Side-chain swaps in a minibinder against a Desulfovibrionaceae helix-turn-helix protein

The starting design was a helical minibinder of 94 residues that lay with its second helix against a helix-turn-helix domain-containing protein from Desulfovibrionaceae. All structures and changes in binding described here were computed, with none measured.

Target sequence: NMRAGTVKQCLFGSALVNIRESLQISQYQLAKRTGIAEEYLNKLENSKREPKARMIIRLGRGLGVSPGDLLNEMDRLMRLEEDE

Starting binder: MSLEEIAKKAHEVADKIAKELKEKAKTENKEEGKETQTAYWRIRYGVNAALTGEIKNALTMLKNNLKEYIEKYKDLSEDIKKLLELMKEAEKAQ

Along binder helix 2, Thr38 and Arg42 hydrogen-bonded to target Ser22, while Trp41 rested against target Asn18, Ile19, Ser22 and Glu73. Binder Arg44 formed a salt bridge with target Asp69, and binder Tyr45 lay against Val65 and Asp69, hydrogen-bonding to that aspartate and the Ser66 backbone. Farther out, binder Lys30 met target Leu80, and Met61 on helix 3 met target Gln24. Each candidate was built from and compared with the best design so far, called the reference.

1. Once Gln37 to Met and Trp41 to Tyr were made on helix 2, the predicted interaction was greatly strengthened. Met37 settled against target Arg76, which the glutamine had only grazed. Tyr41 gave up target Asn18 but reached Asp69 and hydrogen-bonded to Glu73. Either the added packing or the new polar bond could have helped, and both swaps entered the reference.

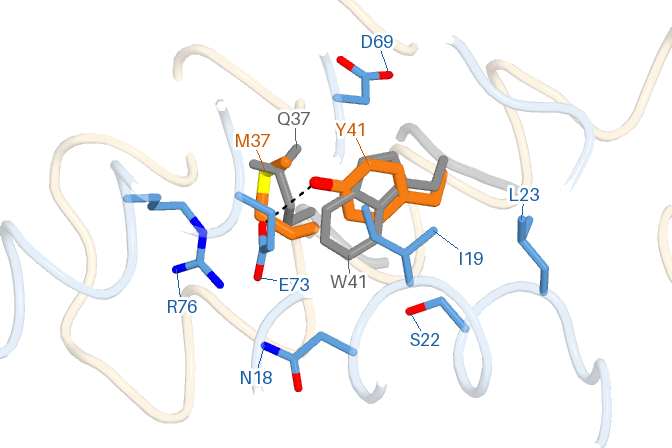
Trp41 to Tyr and Gln37 to Met near target Ile19, Glu73 and Arg76, with old side chains gray, new ones orange and target residues blue. Only one of the repeated predictions is pictured each time, with dashes for its possible hydrogen bonds; some don't hold up in repeat predictions, and the text doesn't count them.

2. When Arg42 to Glu was introduced, predicted binding was sharply weakened. The arginine had hydrogen-bonded to the backbone of target Ser22, and the candidate could not be placed reliably. Glutamate cannot donate such a bond and also reverses the charge, either of which may have mattered.

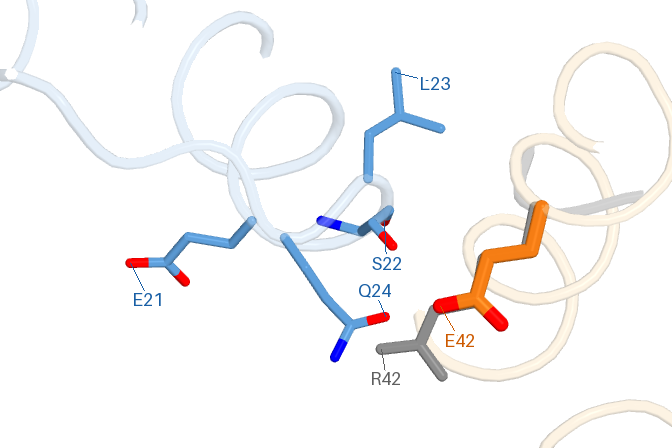
Arg42 to Glu, laid onto the earlier pose beside target Glu21, Ser22, Leu23 and Gln24.

3. The binder bearing Met37 to His and Tyr45 to Asn was predicted to stick far worse than the reference. No dependable binding arrangement emerged. Asparagine was probably too short to replace the tyrosine across target Val65, Ser66 and Asp69, but losing the methionine against Arg76 could also have contributed.

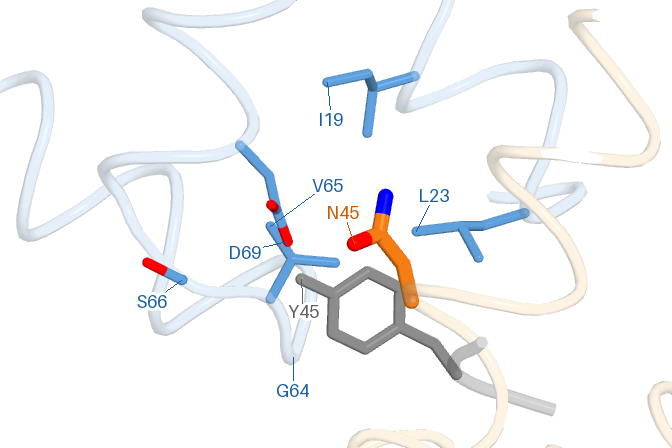
Tyr45 to Asn near target Val65, Ser66 and Asp69.

4. Once Lys34 to Ser was made on helix 2, the modelled interaction was severely undermined. The lysine had merely brushed target Asn18 and Arg76, and the serine still brushed Arg76. These contacts did not explain so large a drop.

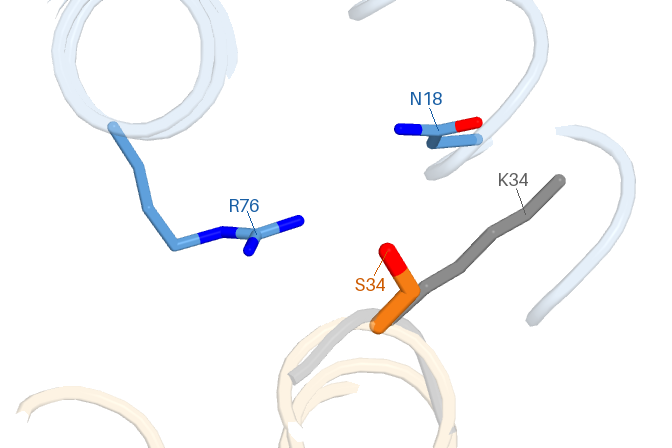
Lys34 to Ser near target Asn18 and Arg76.

5. When Lys30 to Glu and Arg42 to Glu were introduced, computed binding fell steeply. The old side chains had met target Leu80 and Ser22, respectively, while the new complex was too uncertain to interpret. Glu42 had already been damaging alone, so the effect of Glu30 remained unknown.

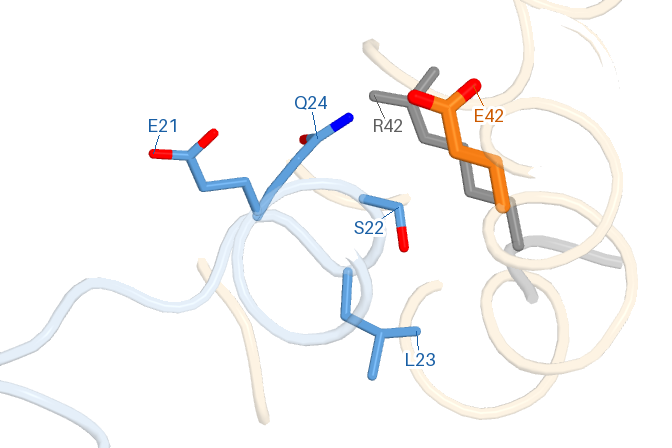
Arg42 to Glu beside target Glu21 through Gln24.

6. The binder bearing Tyr41 to Phe was expected to stick better, and it became the reference. The ring still met target Ile19, Ser22, Asp69 and Glu73 without the hydrogen bond to Glu73, and neighboring binder Tyr40 gained packing and a hydrogen bond with Asp69. The hydroxyl at position 41 may have cost more to strip of water than its bond repaid.

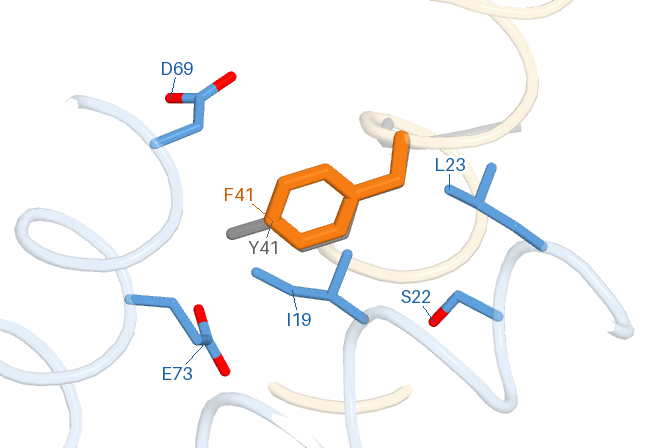
Tyr41 to Phe among target Ile19, Ser22, Asp69 and Glu73.

7. Once Ala49 to Leu and Lys56 to Pro were made, the predicted interaction was strengthened. Neither old residue had held a steady contact. Leu49 on helix 2 now reached target Leu23, a natural hydrophobic partner, while Pro56 in the following loop skimmed Gln29. In that loop, binder Glu54 gained a salt bridge to target Arg33, and Ile55 settled against Ile25 and Arg33. Proline may have steadied the loop, though neither swap was tested alone. Both were carried forward.

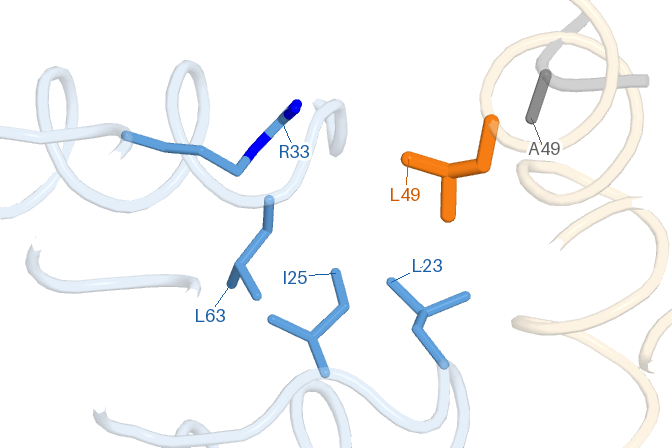
Ala49 to Leu near target Leu23, Ile25, Arg33 and Leu63.

8. When Met61 to Thr and Ser77 to Ala were introduced, modelled binding was weakened. The shorter threonine hardly reached target Gln24, where methionine had packed, and position 77 on helix 4 had no stable contact either way. Binder Phe41 picked up target Ser22, but Ile55 left target Ile25, and a salt bridge from binder Lys22 on helix 1 to target Asp69 disappeared. Its location made Thr61 the likelier cause.

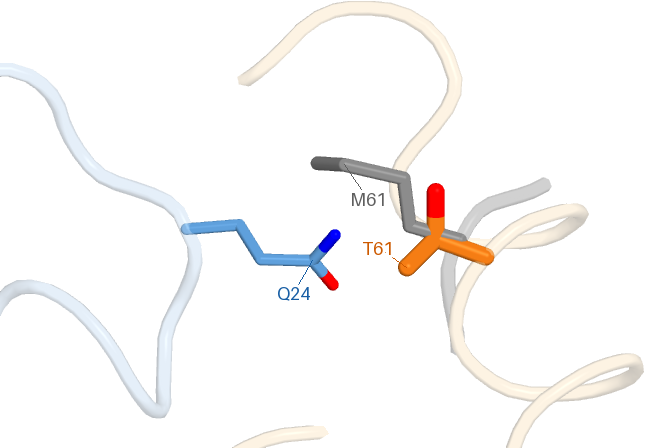
Met61 to Thr beside target Gln24.

9. The binder bearing Thr38 to Ser and Arg44 to Gly was predicted to hold on far less well. Serine kept the hydrogen bond to target Ser22 but lost the packing, and glycine removed a salt bridge to Asp69. Glycine also tends to loosen helices, so the cost may have extended beyond the contacts.

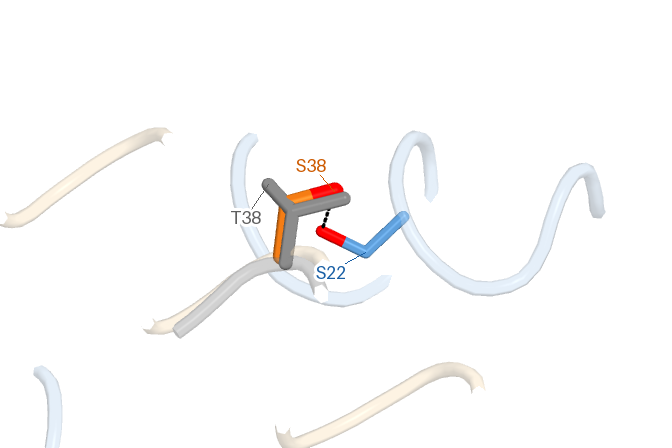
Thr38 to Ser beside target Ser22.

10. Once Tyr40 to Phe and Leu49 to Ile were made, the computed interaction was badly undermined. Phe40 stayed against target Asp69 but lacked the hydroxyl to bond with it. Ile49, which branches closer to the backbone, only grazed target Leu23. The binder's Lys22 salt bridge and some packing by Phe41 and Arg42 also went, and the blame could not be divided between the swaps.

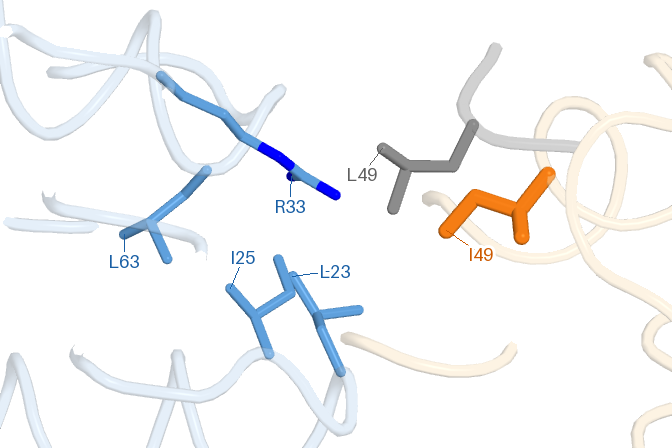
Leu49 to Ile near target Leu23, Ile25, Arg33 and Leu63.

11. When Arg42 to Ile and Leu49 to Ala were introduced, predicted binding was greatly weakened. Isoleucine could not hydrogen-bond to the target Ser22 backbone, and alanine fell short of Leu23. Binder Lys22 and Glu54 lost their salt bridges, while Phe41 traded target Glu73 for Ser22. New packing of binder Lys34 against target Asn18 apparently did not compensate.

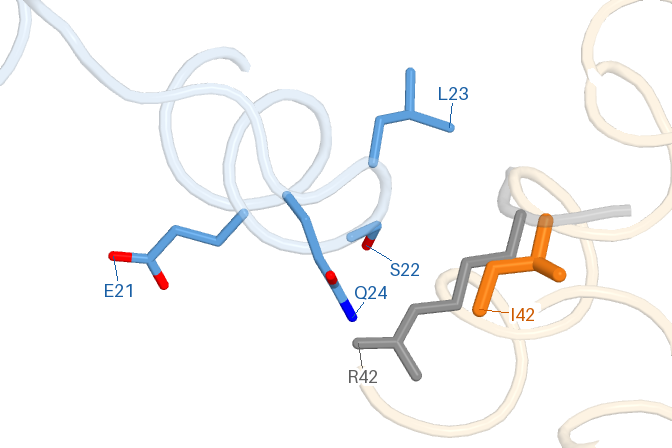
Arg42 to Ile near target Ser22 and Leu23.

12. The binder bearing Lys24 to Arg and Leu49 to Ala was expected to stick worse than the reference. Position 24 on helix 1 made no lasting contact with either side chain. Ala49 again lost target Leu23, and the binder's Glu54 salt bridge and some Phe41 and Arg42 packing vanished too. The milder drop suggested that Ile42 had added its own penalty in the previous candidate.

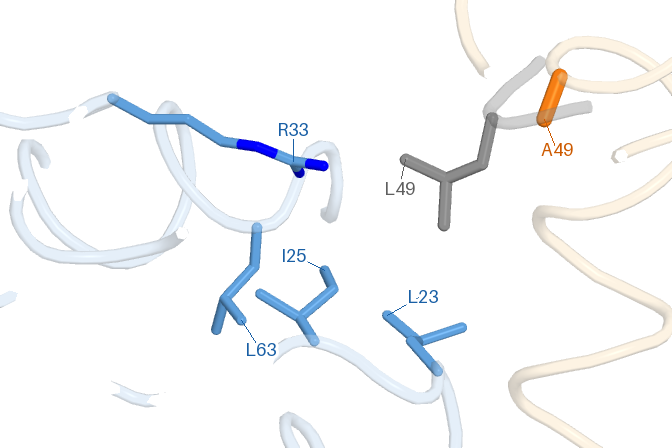
Leu49 to Ala near target Leu23, Ile25, Arg33 and Leu63.

13. Once Arg42 to Ile and Asn65 to Leu were made, the modelled interaction was heavily undermined. Arg42 had hydrogen-bonded to target Ser22, and Asn65 on helix 3 to target Gln24. The candidate found no trustworthy placement, plausibly because hydrocarbon side chains could supply neither bond.

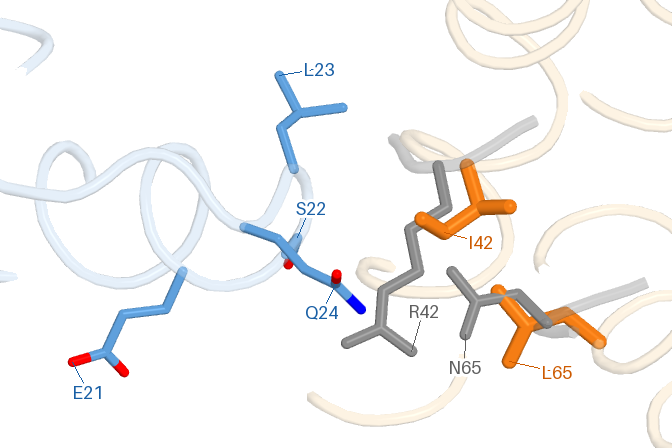
Arg42 to Ile and Asn65 to Leu near target Ser22 and Gln24.

14. When Arg42 to Thr was introduced, computed binding was weakened. Threonine kept the bond to the target Ser22 backbone but lost the packing there. Binder Ile55 also left target Arg33, and Asn65 lost its bond to Gln24. Keeping a donor may explain why this cost less than glutamate had.

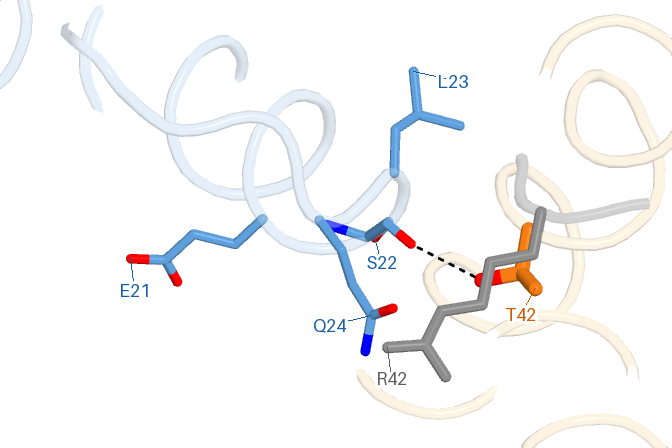
Arg42 to Thr beside target Glu21 through Gln24.

15. The binder bearing Phe41 to Arg and Glu54 to Tyr was predicted to stick far worse. Its position on the target was uncertain. Arginine put a charge where a ring had covered target Ile19, and tyrosine removed the charge that had paired with target Arg33, so either could have been responsible.

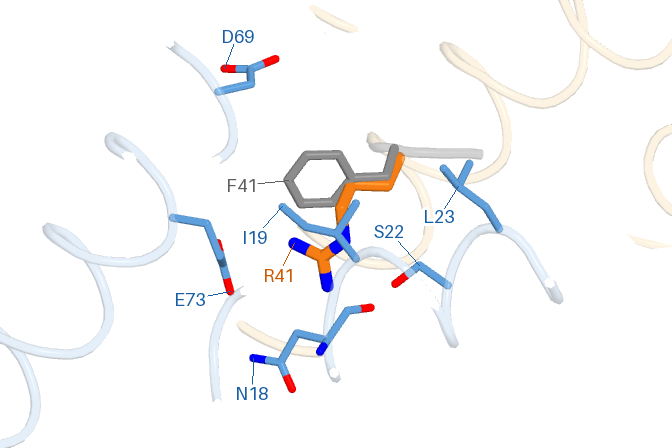
Phe41 to Arg, laid onto the earlier pose near target Ile19, Asp69 and Glu73.

16. Once Asn65 to Thr was made, the predicted interaction was much weaker. The hydrogen bond to target Gln24 disappeared and the binder shifted. Its Tyr45 gained target Leu23 and Leu63, and its Asn48 bonded to the Gly64 backbone, but Lys22 and Phe41 lost their hold on target Asp69, and Arg42 its packing against Ser22. Asparagine's longer polar reach may have helped fix the binder's position.

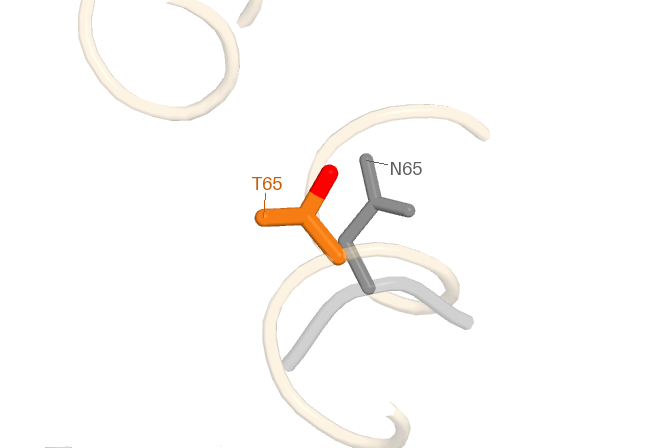
Asn65 to Thr, with the old binder laid onto the new pose.

The best design overall was candidate 7, carrying Met37, Phe41, Leu49 and Pro56. It was predicted to bind far better than the start, with a confidently modelled interface.

Final binder: MSLEEIAKKAHEVADKIAKELKEKAKTENKEEGKETMTAYFRIRYGVNLALTGEIPNALTMLKNNLKEYIEKYKDLSEDIKKLLELMKEAEKAQ

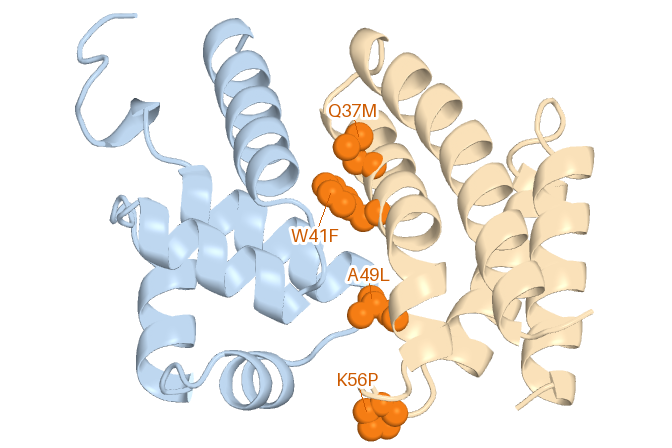
The final complex, with the target pale blue, the binder pale orange and side chains that differ from the start as orange spheres.

For this target, the predictions favored an interface carried by binder helix 2, with nonpolar packing from Met37 against target Arg76, Phe41 against Ile19 and Leu49 against Leu23. They favored surrounding target Asp69 with positive charges (Lys22, Arg44) and tyrosine hydroxyls (Tyr40, Tyr45), and meeting target Ser22 with side chains that both bonded and packed (Thr38, Arg42). At the edges, the preferred binder set Met61 and Asn65 against target Gln24, and acidic Glu54 and hydrophobic Ile55 against target Arg33.

The clearest things to avoid, each predicted to be worse in a single-swap comparison, were Glu or Thr at binder position 42, Ser at 34, Thr at 65 and Tyr in place of Phe at 41. The evidence against Ala or Ile at 49, Arg at 41 and shorter side chains at 44, 45 and 61 came only from paired swaps and was less certain.